The target was a tail protein from Pseudomonadota.

Target sequence: MNNDTQNSAIIELDEPIKRGDNFITSLTVRKPKAGALRGISLIELANLNVSALQIVLPRITEPTLTAHDIANMDPADLLAVGAEVAGFLASKADRLSVSPAK

Starting minibinder sequence: SKKEENLKIFKSFIKKLLRRLGLDVDYDEIIKEVESVIDGSPKSEIKDKLAEVLKKLFSEKGADKIAIQEIIAKAKIAANFLVQ

Predicted structure:
């Protein structure tokens, strides 16, 4: 059992997303692998750029979000989701101790 | 203004993070300090100053060292939203 592994994060939505007759009240966001990052600027993703999030989130959310869902999300919910995505990348950089000696 | 709107969004995010981690802290105090750092600091210094303020506030509240580190890391990442 992975009790200290961060391969996904759960975000409770302040504004549920309507999906047919149902509502999405929470999301699971998976740690993106290289394939999920195809076509995305890592700098834009690390800066929580909305366009980058609209591309990556459909690839790594459960339930799967569409670009339309993301465009209509509550901004605080989107920021919370984006911070989790960027955090998966930043945590790896921190463990590598990247200190460019400047 | 866009900066005021972004700050409101960021404050809502901090509240969500604190609530999800279950920390017994004074949210109003933390939000006040966060706002002071953002308003009073050059953009290049916001992330580091925010980390210092949160570290101090959470240490004074008796928060677990790991929980403090997680909150600070996520707050620094989300601060990119404010400085971009």
């Amino acid at each position: 059992m992975n009790n200290d592994t961060q391969n996904s994060a759960i975000i409770e939505l302040d504004e549920p997303i309507k999906r047919g007759d149902n509502f999405i009240t929470s999301l699971t966001v998976r740690k993106p692998k290289a394939g999920a990052l195809r076509g995305i600027s890592l700098i834009e993703l690390a800066n929580l750029n909305v366009s980058a999030l609209q591309i990556v989130l459909p690839r790594i959310t459960e339930p799967t979000l569409t670009a339309h869902d993301i465009a209509n999300m509550d901004p605080a919910d989107l920021l919370a989701v984006g911070a989790e995505v960027a955090g998966f990348l930043a945590s790896k950089a921190d463990r590598l101790s990247v200190s460019p000696a400047k | 203004s866009k900066k005021e709107e972004n700050l409101k969004i960021f404050k809502s995010f901090i509240k969500k993070l604190l609530r999800r981690l279950g920390l017994d802290v004074d949210y109003d105090e933390i939000i006040k300090e966060v706002e002071s750092v953002i308003d009073g600091s050059p953009k290049s210094e916001i992330k580091d100053k925010l980390a210092e303020v949160l570290k101090k506030l959470f240490s004074e509240k008796g928060a677990d060292k790991i929980a403090i580190q997680e909150i600070i890391a996520k707050a620094k990442i989300a601060a990119n939203f404010l400085v971009q």

Every structure and binding effect described here was predicted by computer, and none was measured in a laboratory.

Let's begin with A73F+Q84N. In the binder, A73 on helix 4 had no stable contact with the target, while Q84, at the end of the chain, rested against the target's N47. This mutant outperformed the starting design in silico and became the parent sequence. F73 lay across the target's G87, A90, R95 and V98, and N84 formed a hydrogen bond with N47. Small residues such as glycine and alanine leave room for a ring, so phenylalanine plausibly filled vacant space, although either replacement could have supplied the gain.

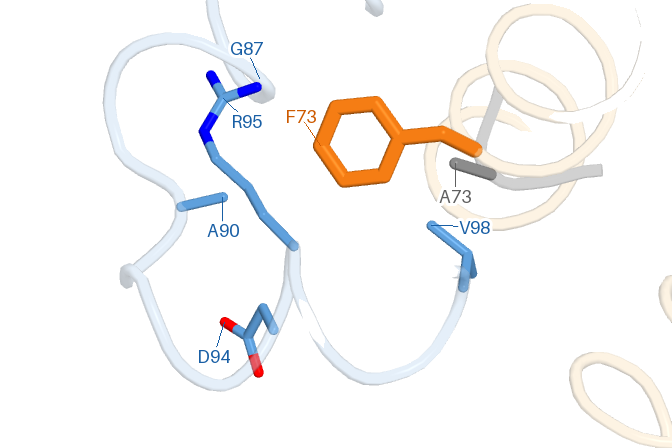
A73F is shown with the old side chain in gray, the new one in orange, and target residues G87, A90, D94, R95 and V98 in blue. Each close-up shows one of several predicted models, with close polar atoms joined by dashes; the text follows the consensus of the predictions, so the two can differ.

Next came S12R+F13Y+N80Q. On helix 1, S12 only grazed the target's A76, and F13 sat on its L79 and A80; on helix 4, N80 brushed its A46 and N47. The combination outperformed the parent sequence in silico, and all three replacements were kept. R12 formed salt bridges with the target's D14 and D74, Y13 also covered its A83, and Q80 hydrogen-bonded to its N47. A long, positive side chain suits a pair of aspartates, which made arginine a likely contributor.

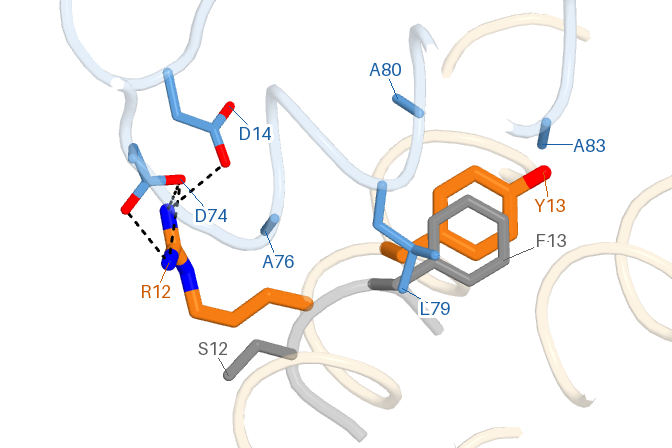
F13Y and S12R are shown with target residues D14, D74, A76, L79, A80 and A83.

I77L+A78G changed neighbors on helix 4, where I77 touched the target's A83 and A86, and A78 its L79. In silico, the pair outperformed the parent sequence and took its place. L77 kept the same partners, while G78 only skimmed the target's L48, L79 and A83. Leucine's shape, or the room freed by glycine, may have let the helix settle better, but the contacts offered no clear explanation.

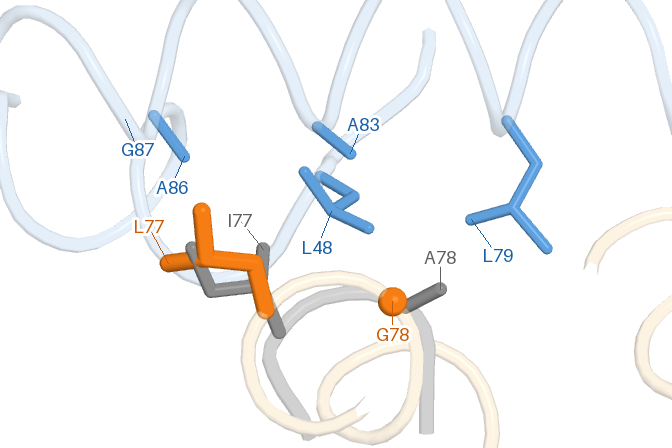
I77L and A78G are shown with target residues L48, L79, A83, A86 and G87.

Now consider K16M+S41T+K74M. K16 on helix 1 made salt bridges with the target's D14 and D77, hydrogen-bonded to the backbone of its E12 and touched its A76. K74 on helix 4 paired with the target's E84, and S41 sat in a loop without lasting target contact. The mutant underperformed badly in silico and was dropped. No reliable bound arrangement emerged. Methionine has roughly lysine's reach without its charge, so lost attraction to the acidic residues was the likely cause.

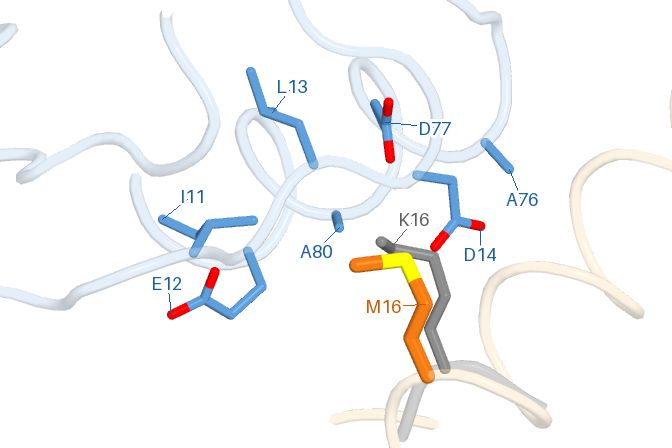
K16M is overlaid on the earlier design's pose, with target residues I11, E12, L13, D14, A76, D77 and A80.

In L54F+E70Q+N84Q, L54 on helix 3 had no regular target partner, E70 on helix 4 grazed the target's R95, and N84 lay against its N47, hydrogen-bonding to the backbone. The parent sequence stayed, since this mutant underperformed it by a wide margin in silico. None of the new side chains held a contact, and the binder's L77 lost the target's A86. Glutamine may have been too long for the backbone bond, though it had touched N47 in the starting design and was not necessarily to blame.

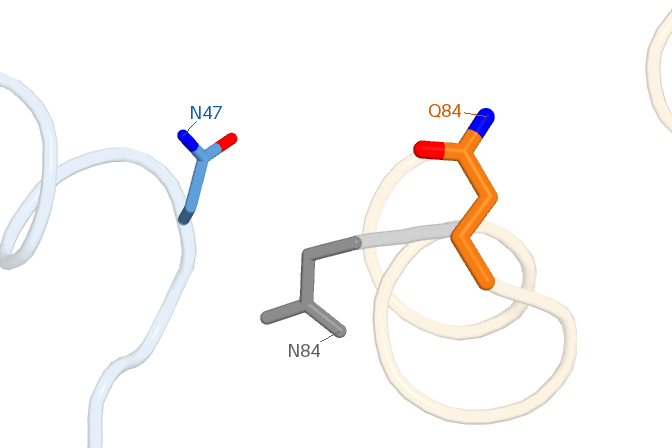
N84Q is shown with target residue N47.

L77Y+Q80Y put tyrosines on helix 4, where L77 had rested on the target's A83 and A86, and Q80 on its N47. In silico it underperformed heavily and was set aside. Yet Y77 touched a broader patch and hydrogen-bonded to the target's backbone at L45 and G82, while Y80 bonded to N47. The binder had shifted, separating its F73 from the target's R95 and its N84 from N47. The rings probably gained their contacts at the expense of the overall fit.

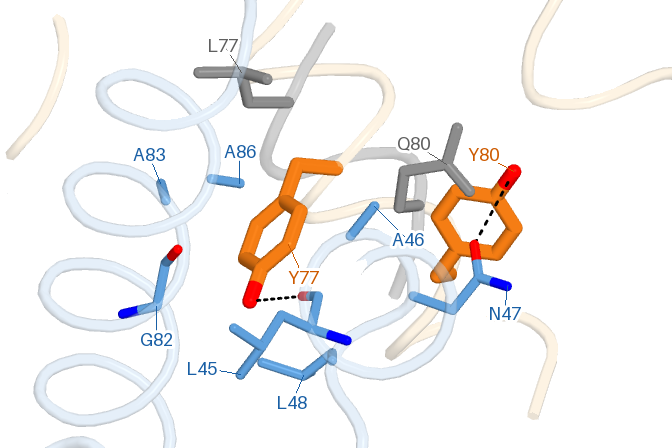
L77Y and Q80Y are shown with target residues L45, A46, N47, L48, G82, A83 and A86.

Staying on helix 4, we come to E70H+G78L+F81I. E70 lightly touched the target's R95, G78 skimmed its L48, L79 and A83, and F81 leaned on its L79. This mutant fell far short, underperforming in silico, and the parent sequence remained. The complex could not be modelled with confidence. Leucine may have crowded a gap where glycine and alanine had fitted, and isoleucine may have been a poor substitute for the ring.

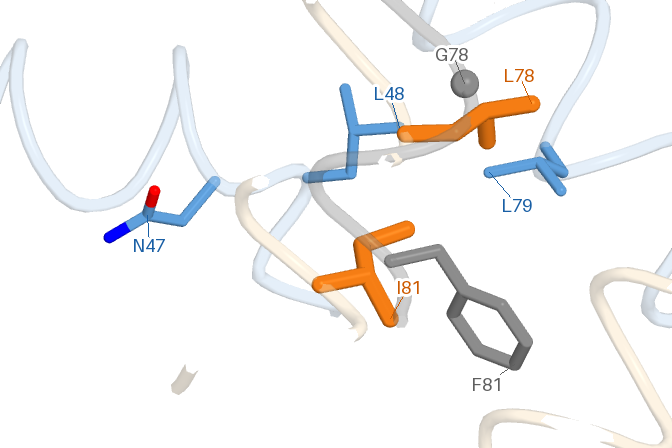
F81I and G78L are shown with target residues N47, L48 and L79.

The following mutant was R12I+D48Q+Q80K. R12 bridged to the target's D14 and D74 and touched its A76, D48 on helix 3 had no stable partner, and Q80 lay against the target's N47. It was discarded after underperforming sharply in silico. I12 kept only A76, while Q48 reached the target's P100 and K80 hydrogen-bonded to its A46 backbone. Those additions apparently could not make up for the lost salt bridges.

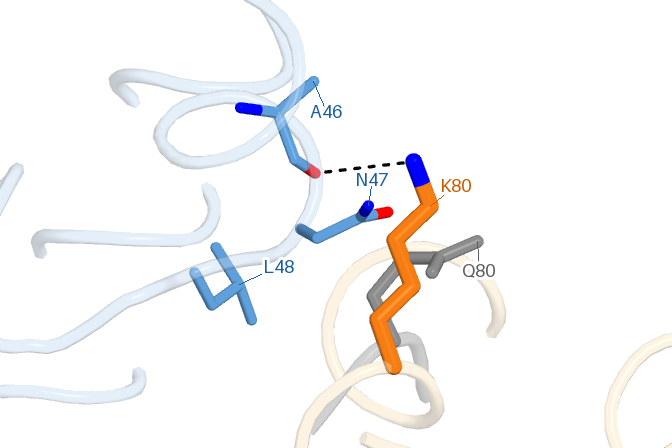
Q80K is shown with target residues A46, N47 and L48.

With I9V+F10Y+K74G, the residues replaced were I9 and F10 on helix 1, which respectively touched the target's P75 and grazed its L79, and K74, the partner of its E84. The result underperformed greatly in silico and was not kept. V9 touched P75 and A76, and Y10 remained marginal, but G74 contacted nothing. Glycine seemed the likeliest culprit, since it removed a salt bridge and also tends to weaken helices.

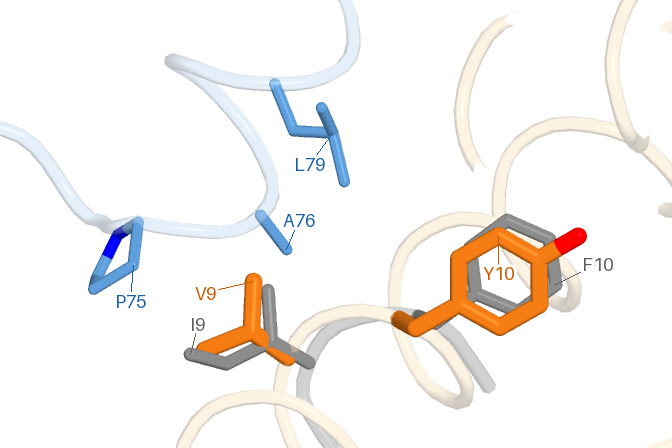
I9V and F10Y are shown with target residues P75, A76 and L79.

I9W+K55W+E70F introduced aromatic side chains. Beforehand, I9 sat on the target's P75, K55 on helix 3 had no persistent contact, and E70 brushed the target's R95. Against the parent sequence, which was retained, it underperformed severely in silico. With no trustworthy bound structure, the cause stayed uncertain, although tryptophan may simply have been too large for the space beside P75.

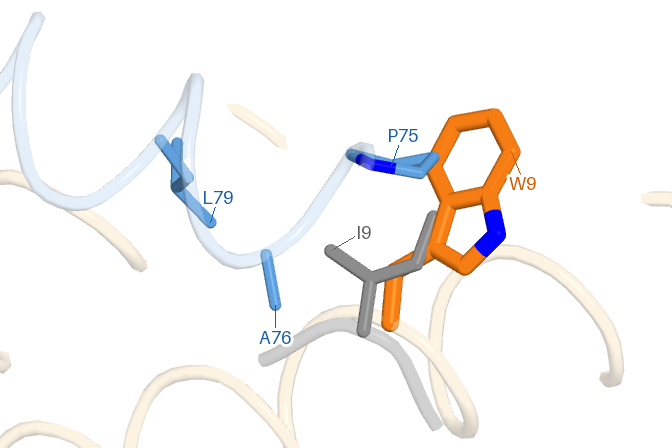
I9W is shown with target residues P75, A76 and L79.

Take K16A+E70D+K76H next. K16 engaged the target's E12 backbone, D14, A76 and D77, whereas E70 and K76 on helix 4 only grazed its R95 and S97, respectively. A large deficit followed: the mutant underperformed in silico and was rejected. A16 and H76 had no stable contacts, and D70 stayed marginal. The binder also moved, and its L77 left the target's A83 and A86. As with methionine earlier, the result suggested that the charge at binder position 16 helped hold the complex in register.

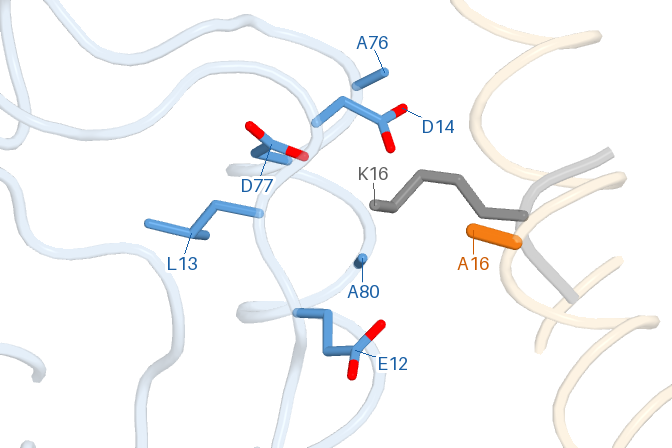
K16A is shown with target residues E12, L13, D14, A76, D77 and A80.

I9V+F73S+L77D altered nonpolar contacts: I9 with the target's P75, F73 with its G87, A90 and R95, and L77 with its A83 and A86. This one underperformed in silico, though less drastically, and the parent sequence stood. V9 held on to P75, but S73 lost the ring's contacts, and the new aspartate touched only A83. Small polar or charged side chains were probably poor covers for this alanine-rich surface.

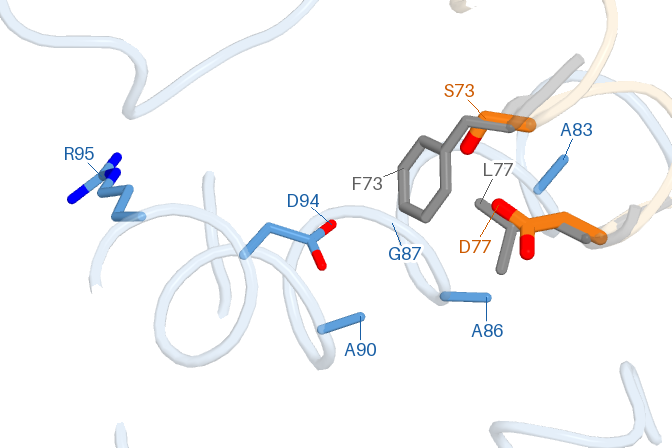
L77D and F73S are shown with target residues A83, A86, G87, A90, D94 and R95.

Then came I9T+K55Y, replacing the isoleucine on the target's P75 and a helix 3 lysine with no regular partner. It roughly matched the parent sequence in silico and was not adopted. T9 touched the target's P75 and A76, and Y55 reached its P100. Threonine branches as isoleucine and valine do, so a compact, branched side chain appeared sufficient at position 9. That also made valine a less likely cause of the earlier losses.

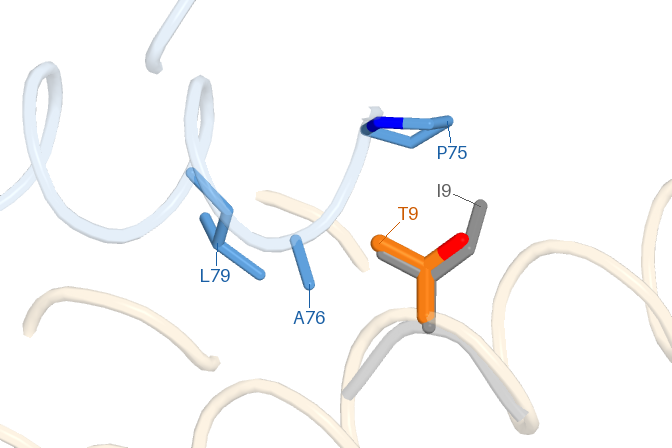
I9T is shown with target residues P75, A76 and L79.

In Y13V+L17M+F73K, the outgoing Y13 covered the target's L79, A80 and A83, and F73 its G87, A90 and R95; L17 on helix 1 made no lasting target contact. The mutant underperformed dramatically in silico and went no further. No dependable binding mode was found. Removing rings from both helices probably cost too much packing, and lysine would have brought a positive charge near the target's R95.

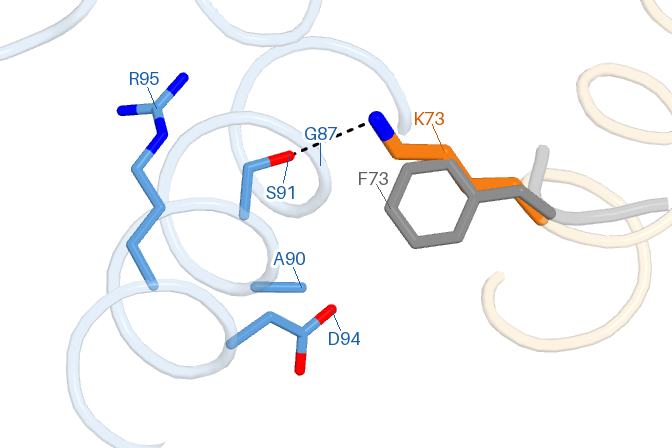
F73K is shown with target residues G87, A90, S91, D94 and R95.

E70D+Q80F changed the glutamate that brushed the target's R95 and the glutamine resting on its N47. In silico, this pair underperformed by a long way, leaving the parent sequence in place. D70 made no stable contact, F80 hardly reached N47, and the binder shifted, with its N84 losing N47 altogether. Tyrosine at position 80 had accompanied a similar shift, hinting that rings fitted this polar site poorly.

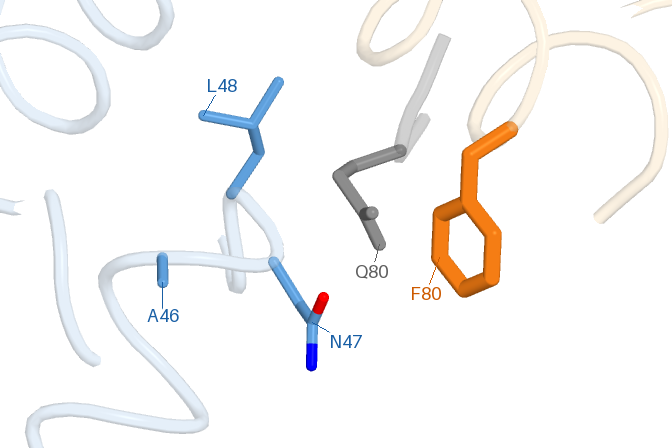
Q80F is shown with target residues A46, N47 and L48.

For Q69H+F73W, both on helix 4, the starting points were Q69's faint contact with the target's V98 and F73's seat on its G87, A90 and R95. The mutant underperformed in silico, plainly but not severely, and was left behind. H69 had no steady partner, and W73 traded the target's R95 for its A86. The binder's L77 lost A86, and its N84 lost N47. The larger ring may have disturbed contacts farther along the helix.

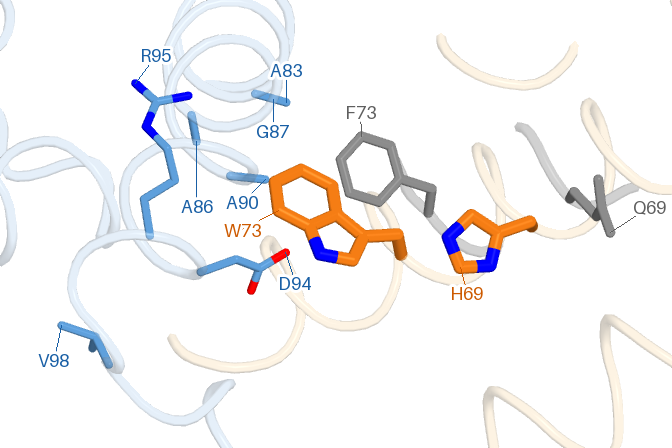
F73W and Q69H are shown with target residues A83, A86, G87, A90, D94, R95 and V98.

A67H+Q69I+I72A also lay on helix 4. Neither A67 nor I72 had a stable target contact, and Q69 just reached the target's V98. Together these replacements outperformed the parent sequence in silico and were carried forward. I69 rested on the target's S99 and P100, A72 grazed its V98, and H67 stayed free. The binder's K55 now touched V98 and hydrogen-bonded to its backbone. A better grip on the target's C-terminal stretch probably outweighed some packing lost at binder positions 73, 77 and 84.

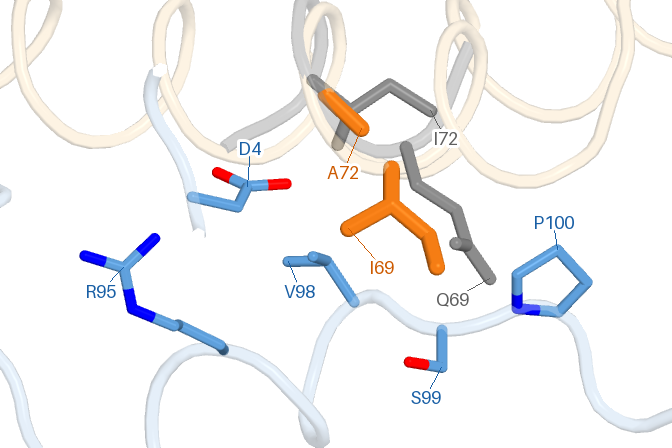
Q69I and I72A are shown with target residues D4, R95, V98, S99 and P100.

Back on helix 1, F10W+Y13L replaced F10, which skimmed the target's L79, and Y13, which covered its L79, A80 and A83. Compared with the new parent sequence, it underperformed steeply in silico and was dropped. W10 remained marginal, L13 of the binder missed A83, and N84 lost its hydrogen bond to the target's N47. Leucine may have covered the patch less well than a ring, though tryptophan could also have disturbed the binder's own packing.

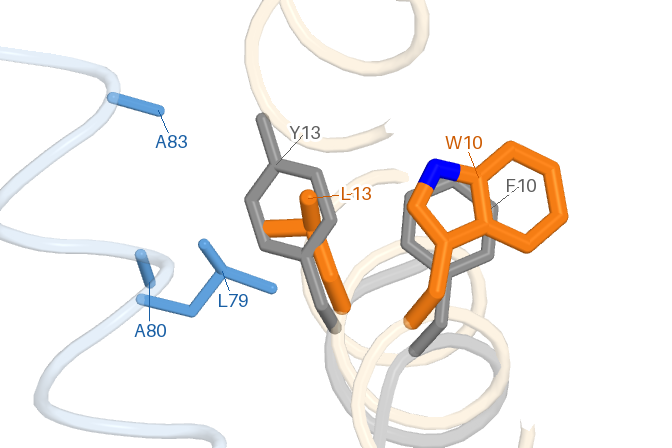
Y13L and F10W are shown with target residues L79, A80 and A83.

The best design overall was therefore the one reached with A67H+Q69I+I72A, which also carried A73F+Q84N, S12R+F13Y+N80Q and I77L+A78G. It far outperformed the starting design in silico, and its interface was modelled with confidence.

Final sequence: SKKEENLKIFKRYIKKLLRRLGLDVDYDEIIKEVESVIDGSPKSEIKDKLAEVLKKLFSEKGADKIHIIEIAFKAKLGAQFLVN

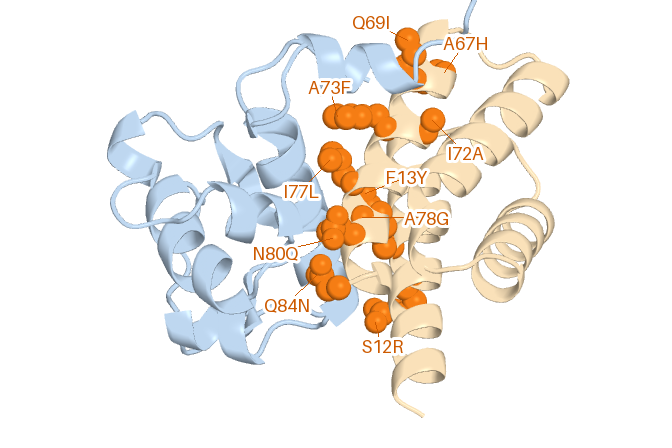
The whole final complex is shown with the target in pale blue, the binder in pale orange, and side chains that differ from the start as orange spheres.

So what did this target want? Every mutant combined replacements, so the lessons for single positions remained inferences. The predictions favored positive side chains facing the target's acidic residues: the binder's R12 against D14 and D74, its K16 against D14 and D77, and its K74, joined in the final model by R20, against E84.

Over the target's nonpolar surface, they favored closely fitted packing: a compact, branched residue at binder position 9 on P75, tyrosine at 13 across L79, A80 and A83, phenylalanine at 73 near A90 and R95, leucine at 77 on A86, and phenylalanine at 81 on L79, with a very small residue at 78. At the edges, they favored the binder's Q80 and N84 beside the target's N47, and its I69 and K55 along V98 to P100.

The predictions went against designs that removed the positive charges at binder positions 12, 16 or 74, gave up the rings at 13 or 73, or added bulk at 9, 73, 77, 78 or 80. Extra contacts did not rescue a design when the binder shifted out of place to make them.